Changing a minibinder against an ArsR family regulator

The target was an ArsR family transcriptional regulator from Actinomycetes.

Target sequence: MSGSIDARDVLALFARTRPLFTALGDERRQEIVVHLLESAAPRSVGDIAAHLELSQPATSHHLKILRDAGLLTVRRKGTLRLYDLNAAAYPDLLTPMGDLITLIISCASDLGEQPNDR

Starting binder sequence: SSAEADRLFALIARILEQQLPVLKLLGVFPDLDVKVEEALDDETGEEVDRATFTFRVIDPETGKAQIQRIVIDFDKSGKPAKRTVTLTPEN

Co-folded model of the target and the binder:
Amino acid sequence: MSGSIDARDVLALFARTRPLFTALGDERRQEIVVHLLESAAPRSVGDIAAHLELSQPATSHHLKILRDAGLLTVRRKGTLRLYDLNAAAYPDLLTPMGDLITLIISCASDLGEQPNDR
Amino acid sequence: SSAEADRLFALIARILEQQLPVLKLLGVFPDLDVKVEEALDDETGEEVDRATFTFRVIDPETGKAQIQRIVIDFDKSGKPAKRTVTLTPEN
Repeated sequence: MSGSIDARDVLALFARTRPLFTALGDERRQEIVVHLLESAAPRSVGDIAAHLELSQPATSHHLKILRDAGLLTVRRKGTLRLYDLNAAAYPDLLTPMGDLITLIISCASDLGEQPNDR
Repeated sequence: SSAEADRLFALIARILEQQLPVLKLLGVFPDLDVKVEEALDDETGEEVDRATFTFRVIDPETGKAQIQRIVIDFDKSGKPAKRTVTLTPEN
């Protein structure tokens, strides 16, 4: 099973997950995601910028990256743009990452396990 | 090829270690931890990247929680060279 893994399959699976790794590879973007989880409510750019102590343009840049990766939704309410977690999409969005973890964990299994002694 | 796939796993494990805390907050993989560290192989003395995957699992015989550890050593080229699986009581 694991002994027939092709690099092309791994690369294809990684390519499906790479936008998520890129989007979450920045500490400020991680803080945005945590903030939205803790808020349990949609937030404006201004609210998020104040929380991060960043300018609104810098915050909007981070929000765009997260939205383009599928992690956030945005909607308008009057003159405001409100951002929220795209939680309904997470199972489909994150399935390839679970598959990657499984592939990594099972790598070298056809070399046999080292004795667990001594 | 298979050799190219093997070299990618070490890189991806490091990326997973960096991203996993946020992924766990999103409700994905809540019982998984990943650690990657530079180490020396005890038998050869060669430098390896050691990835440790830690899972909280339930022992089906006792019903008590256990910690499963899967350790994969990657050589300097990123190829997996050793794999070890252990189970210990949660404590």

Every structure here, and every gain, loss or tie, was estimated by computation rather than measured.

The first mutant, L25Y, scored below the starting binder, which remained the reference, meaning the best design so far. L25, on the binder's first helix, had only grazed the target's V34 and L37. Tyrosine may have been too bulky or polar there, but the mutant could not be placed reliably enough to tell.

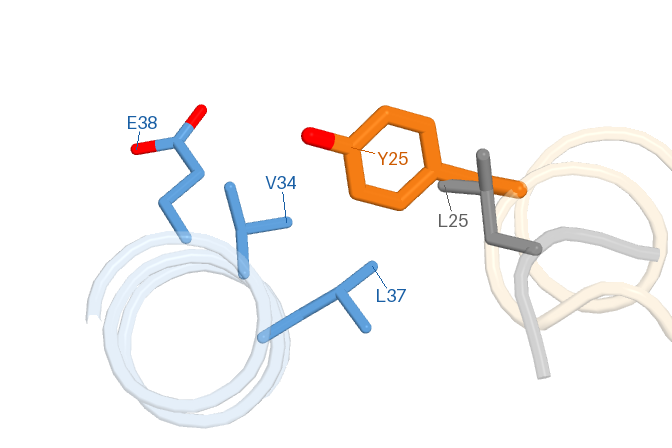
L25Y near target V34, L37 and E38, with the old side chain in gray, the new one in orange and target residues in blue. Throughout, dashed lines are the polar contacts of just the one model drawn; the description keeps to bonds found in a majority of the models.

V22I scored above the reference and was carried forward. On the first helix, valine had rested against the target's L24, Q30 and V33, and isoleucine kept L24 and V33. Its extra carbon probably filled the space between these hydrophobic side chains more snugly.

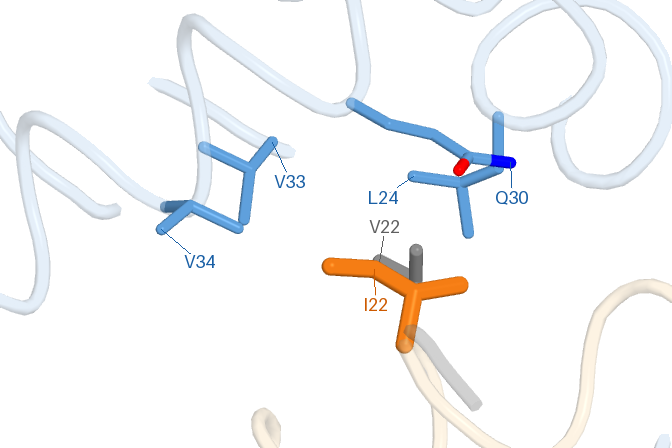
V22I beside target L24, Q30, V33 and V34.

With F53N, the score fell far below the reference. F53 had reached from the second strand to the target's I104 and I105, and the mutant had no dependable bound arrangement. A small, polar asparagine was presumably a poor cover for two isoleucines.

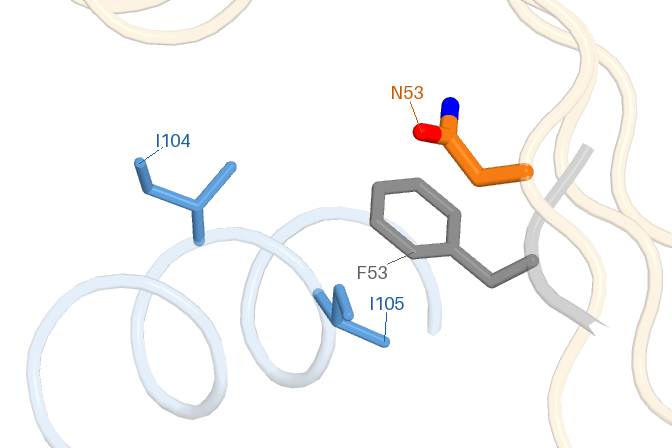
F53N with target I104 and I105.

L26G also landed far below the reference. The leucine, late in the first helix, had lain against the target's V33 and Y90, and without it the binder's placement became uncertain. Glycine offers no side chain for packing and tends to loosen helices, either of which could have hurt.

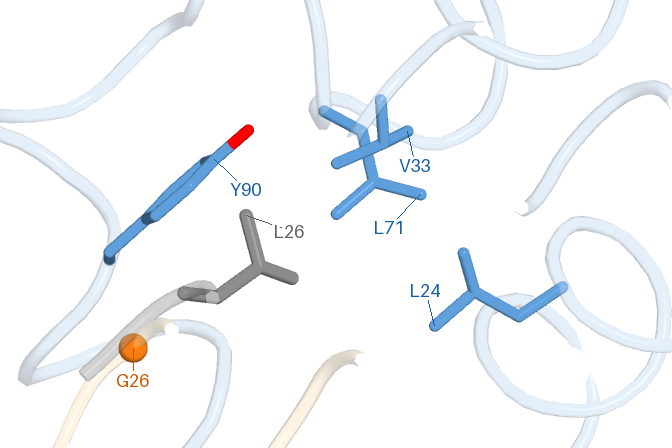
L26G among target L24, V33, L71 and Y90.

S2R scored about level with the reference and was not kept. Serine, at the binder's N-terminal tip, had no lasting target contact, and arginine merely brushed the target's A7. Binder L8 lost its contact with target V10 at no apparent cost.

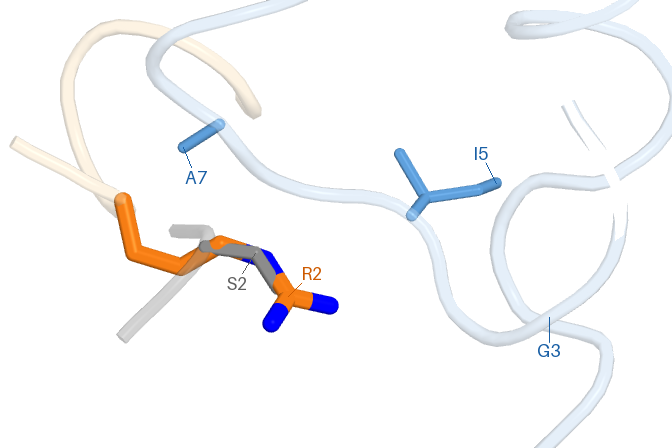
S2R near target G3, I5 and A7.

A65S left the score essentially unchanged, so the reference stood. Neither side chain at this third-strand position engaged the target, which probably explains the tie. Binder L8 again came away from target V10.

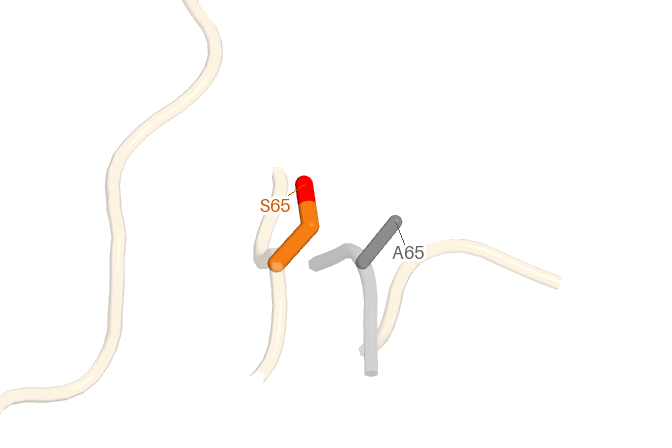
A65S, with no target residue near enough to show.

I15L scored above the reference and joined V22I in the design. Isoleucine at this first-helix position had met the target's F21, whereas leucine met both F14 and F21. The two are the same size, so the gain plausibly came from shape: leucine branches farther from the backbone, which may have helped it reach both rings, and it also sits more comfortably in a helix.

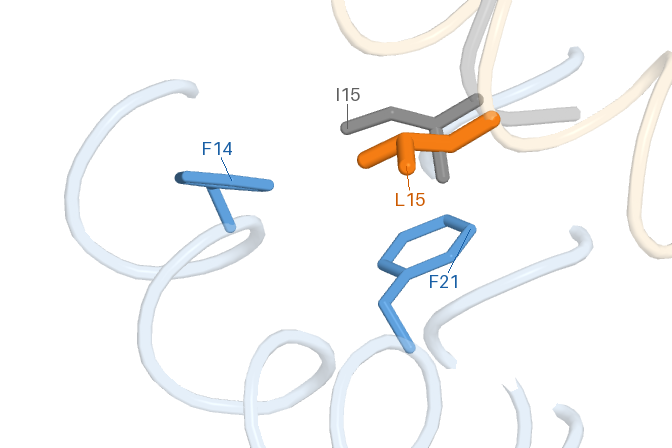
I15L beside target F14 and F21.

L26I came in below the new reference. Isoleucine kept the target's Y90 but traded V33 for L94, and binder F53 lost touch with target I104. Taken with the glycine mutant, this suggested that position 26 needed leucine's shape as well as its hydrophobicity.

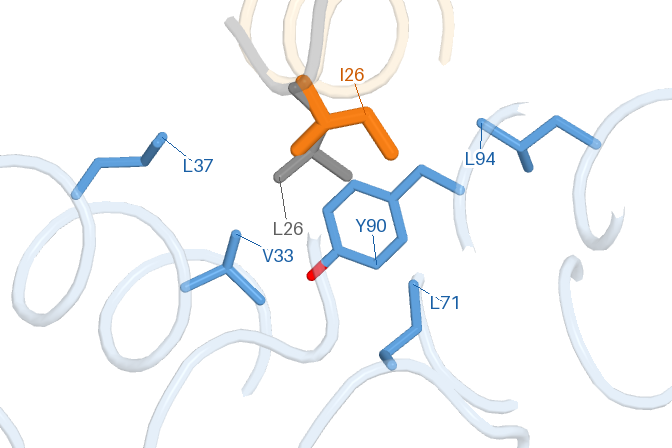
L26I among target V33, L37, L71, Y90 and L94.

The double mutant A13S/L15D scored far below the reference. Both changes lay on the first helix. Serine gave up alanine's faint contact with target I104, while aspartate kept target F21, lost F14 and formed a salt bridge with R18. The binder shifted, and although its L25 gained target L37, its F9 left target C107, its L16 left target M97, and its R83 lost a hydrogen bond to the backbone of target I105. The salt bridge apparently could not compensate, though this mutant alone could not divide the blame between the changes.

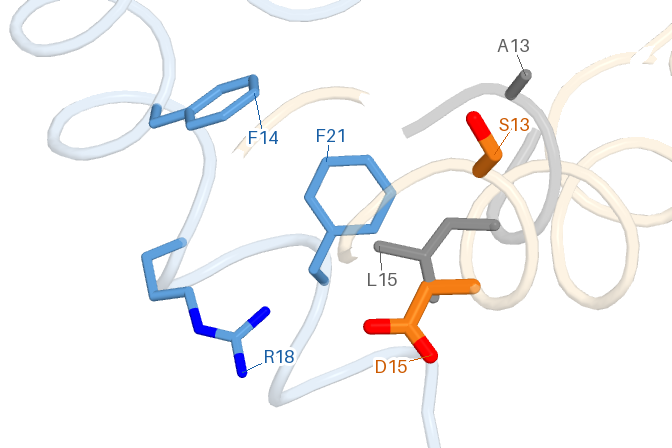
A13S/L15D with target F14, R18 and F21.

R69K roughly tied with the reference and was left behind. It swapped one positive side chain for another on the third strand, and neither made steady contact with the target.

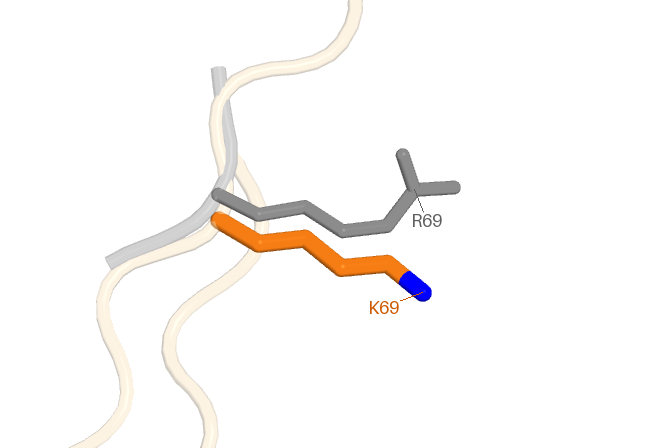
R69K, with no target residue within drawing range.

I12M scored on a par with the reference, which kept its isoleucine. From the first helix, I12 had contacted the target's F14, L100 and I104, and methionine held F14 and L100. Elsewhere, binder F9 gained target L103 and binder L11 gained target F14, while binder L16 lost target M97. These gains and losses may simply have cancelled.

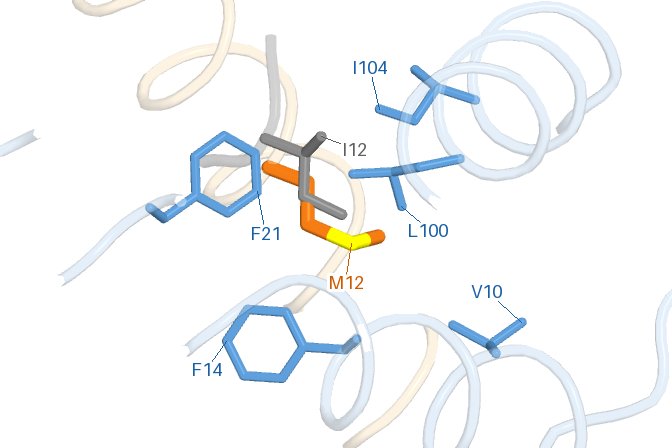
I12M among target V10, F14, F21, L100 and I104.

Q19F/P80Q dropped the score far below the reference. Q19, on the first helix, had leaned on the target's F21 and L24 and hydrogen-bonded to the F21 backbone, while P80, in a loop, had touched target C107. Phenylalanine's side chain cannot make that bond, and glutamine lacks proline's rigid ring. No trustworthy complex emerged, and either change or both could have been responsible.

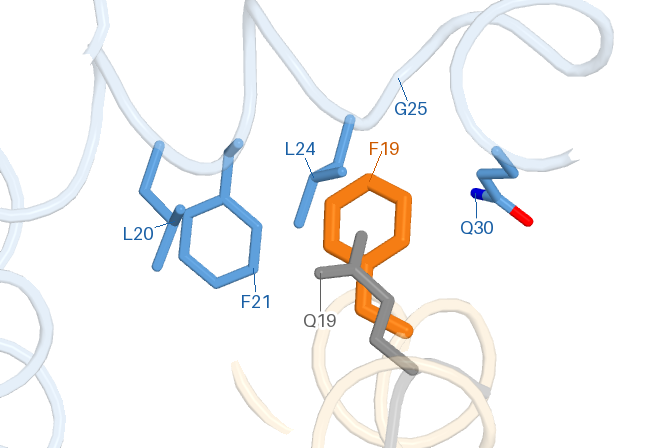
Q19F with target L20, F21, L24, G25 and Q30.

P80I scored below the reference. Isoleucine lost proline's contact with target C107 and only skimmed target L111. Binder L11, L25 and R83 picked up contacts, but binder F9 parted from target V10 and C107, and binder L16 from target M97. Proline may have held the loop in a shape that supported packing elsewhere.

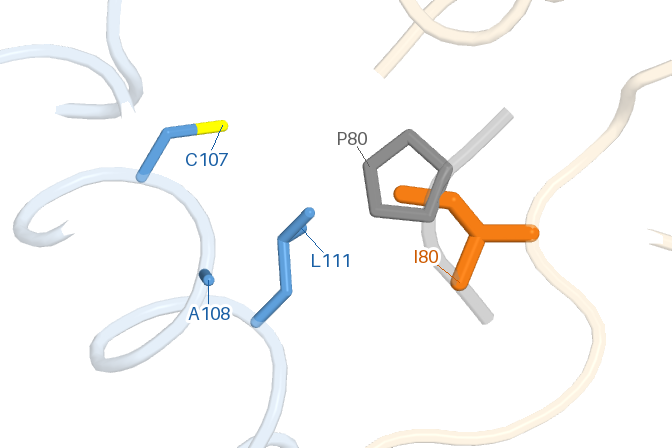
P80I near target C107, A108 and L111.

For L26R/R83Y, the score was far below the reference. L26 had covered the target's V33 and Y90, and R83, on the fourth strand, had hydrogen-bonded to the backbone of target I105 while resting on A108 and S109. The mutant found no convincing position on the target. A charge on a hydrophobic patch and the loss of arginine's bond were both plausible causes, but they were not tested separately.

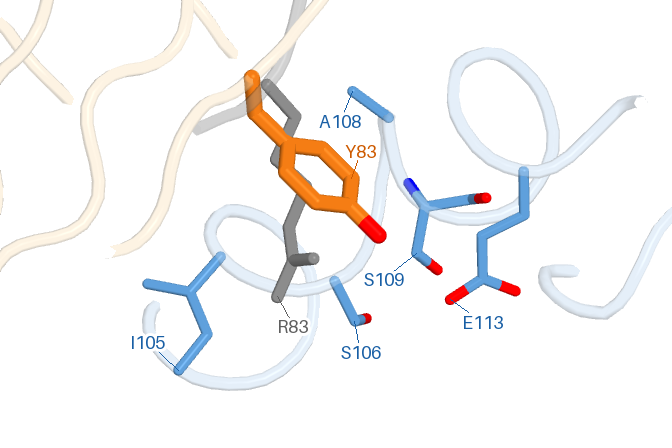
R83Y, overlaid on the reference's pose, with target I105, S106, A108, S109 and E113.

K82I likewise scored far below the reference. K82, on the fourth strand, had no steady partner on the target, yet the mutant could not be placed with confidence. The contacts did not explain this result.

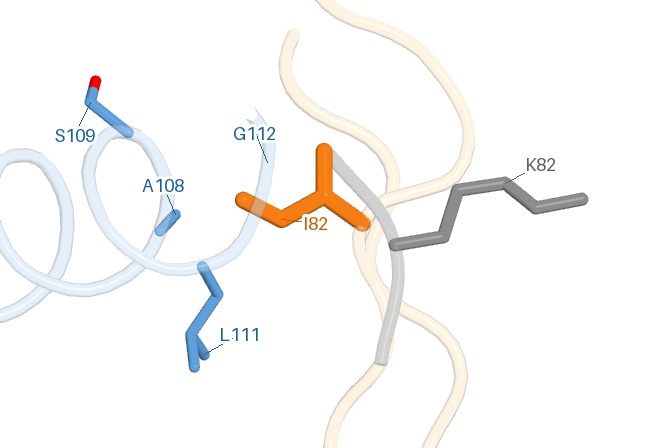
K82I near target A108, S109, L111 and G112.

L15D on its own finished far below the reference. Aspartate stayed against target F21 but lost F14, with no salt bridge this time, and binder F9 lost target V10. The change was therefore enough for a large drop without A13S, probably because a short, charged side chain is costly to bury against aromatic rings.

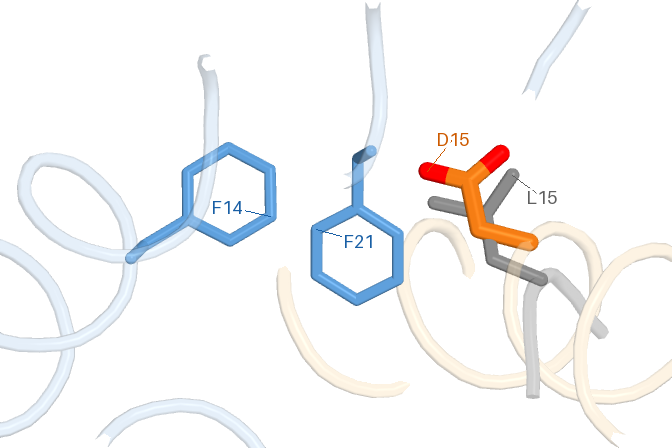
L15D beside target F14 and F21.

S2V made little difference to the score and was not adopted. In this comparison, serine and valine each made only glancing contact with target A7. As with arginine, the binder's tip seemed indifferent to the change.

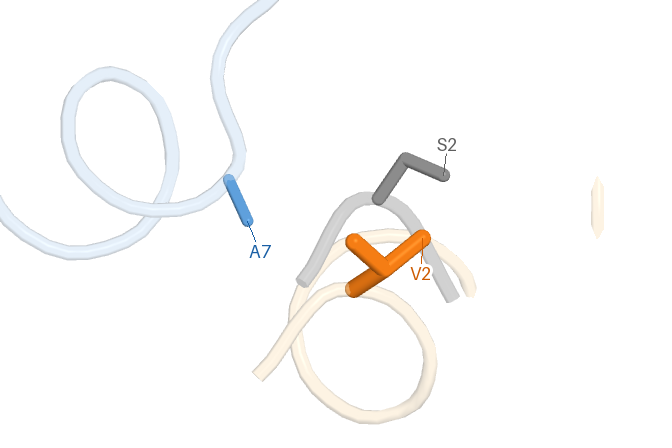
S2V near target A7.

F9Y/F29M scored far above the reference, and both changes were kept. On the first helix, tyrosine retained phenylalanine's contacts with the target's V10, I104 and C107. In the loop after that helix, methionine kept target G98 and I101 but gave up M97. Binder L32 gained target I105, and binder L16 lost target M97. Tyrosine's added hydroxyl or methionine's flexibility may have improved the fit, but the contacts did not clearly explain so large a gain, and neither change was tried alone.

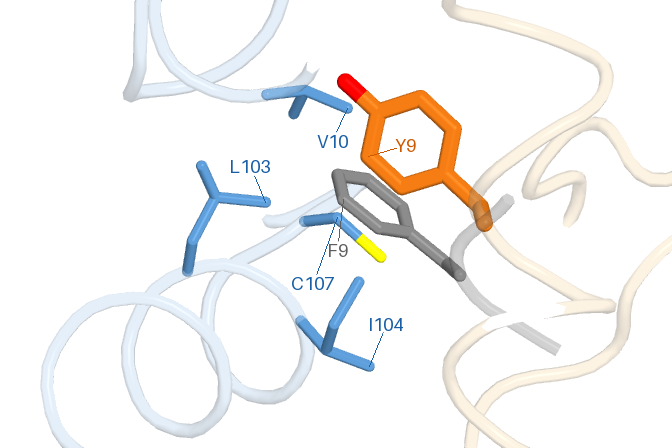
F9Y among target V10, L103, I104 and C107.

The best design overall carried F9Y/I15L/V22I/F29M. It scored far above the starting binder, and its interface was predicted with confidence.

Final binder sequence: SSAEADRLYALIARLLEQQLPILKLLGVMPDLDVKVEEALDDETGEEVDRATFTFRVIDPETGKAQIQRIVIDFDKSGKPAKRTVTLTPEN

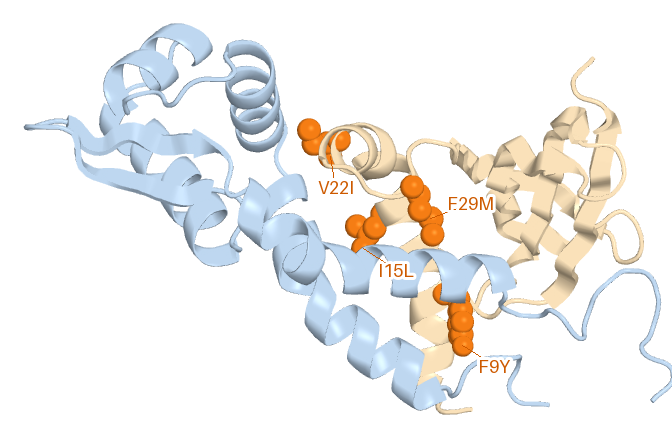
The final complex, with the target in pale blue, the binder in pale orange and side chains that differ from the start as orange spheres.

Against this target, the predictions favored a broad hydrophobic face with closely fitted side chains, much of it on the binder's first helix. They preferred leucine at 15 against target F14 and F21, isoleucine at 22 against target L24 and V33, and leucine at 26 against target V33 and Y90. Position 12 accepted either isoleucine or methionine. Tyrosine at 9, facing target V10, I104 and C107, was favored together with methionine at 29, facing target G98 and I101.

From the binder's strands, F53, F55, I70 and I72 surrounded target I105, and the one tested, F53, did far better as an aromatic ring than as asparagine. Proline was preferred to isoleucine at 80. Binder Q19 and R83 supplied hydrogen bonds to the target's backbone and looked worth keeping, although each was replaced only alongside another change.

The predictions argued against charged or small polar side chains in the hydrophobic contacts, glycine or isoleucine at 26, and tyrosine at 25. Changes away from the interface, at binder positions 2, 65 and 69, brought no benefit, and K82I showed that a position without target contacts was not always safe to change.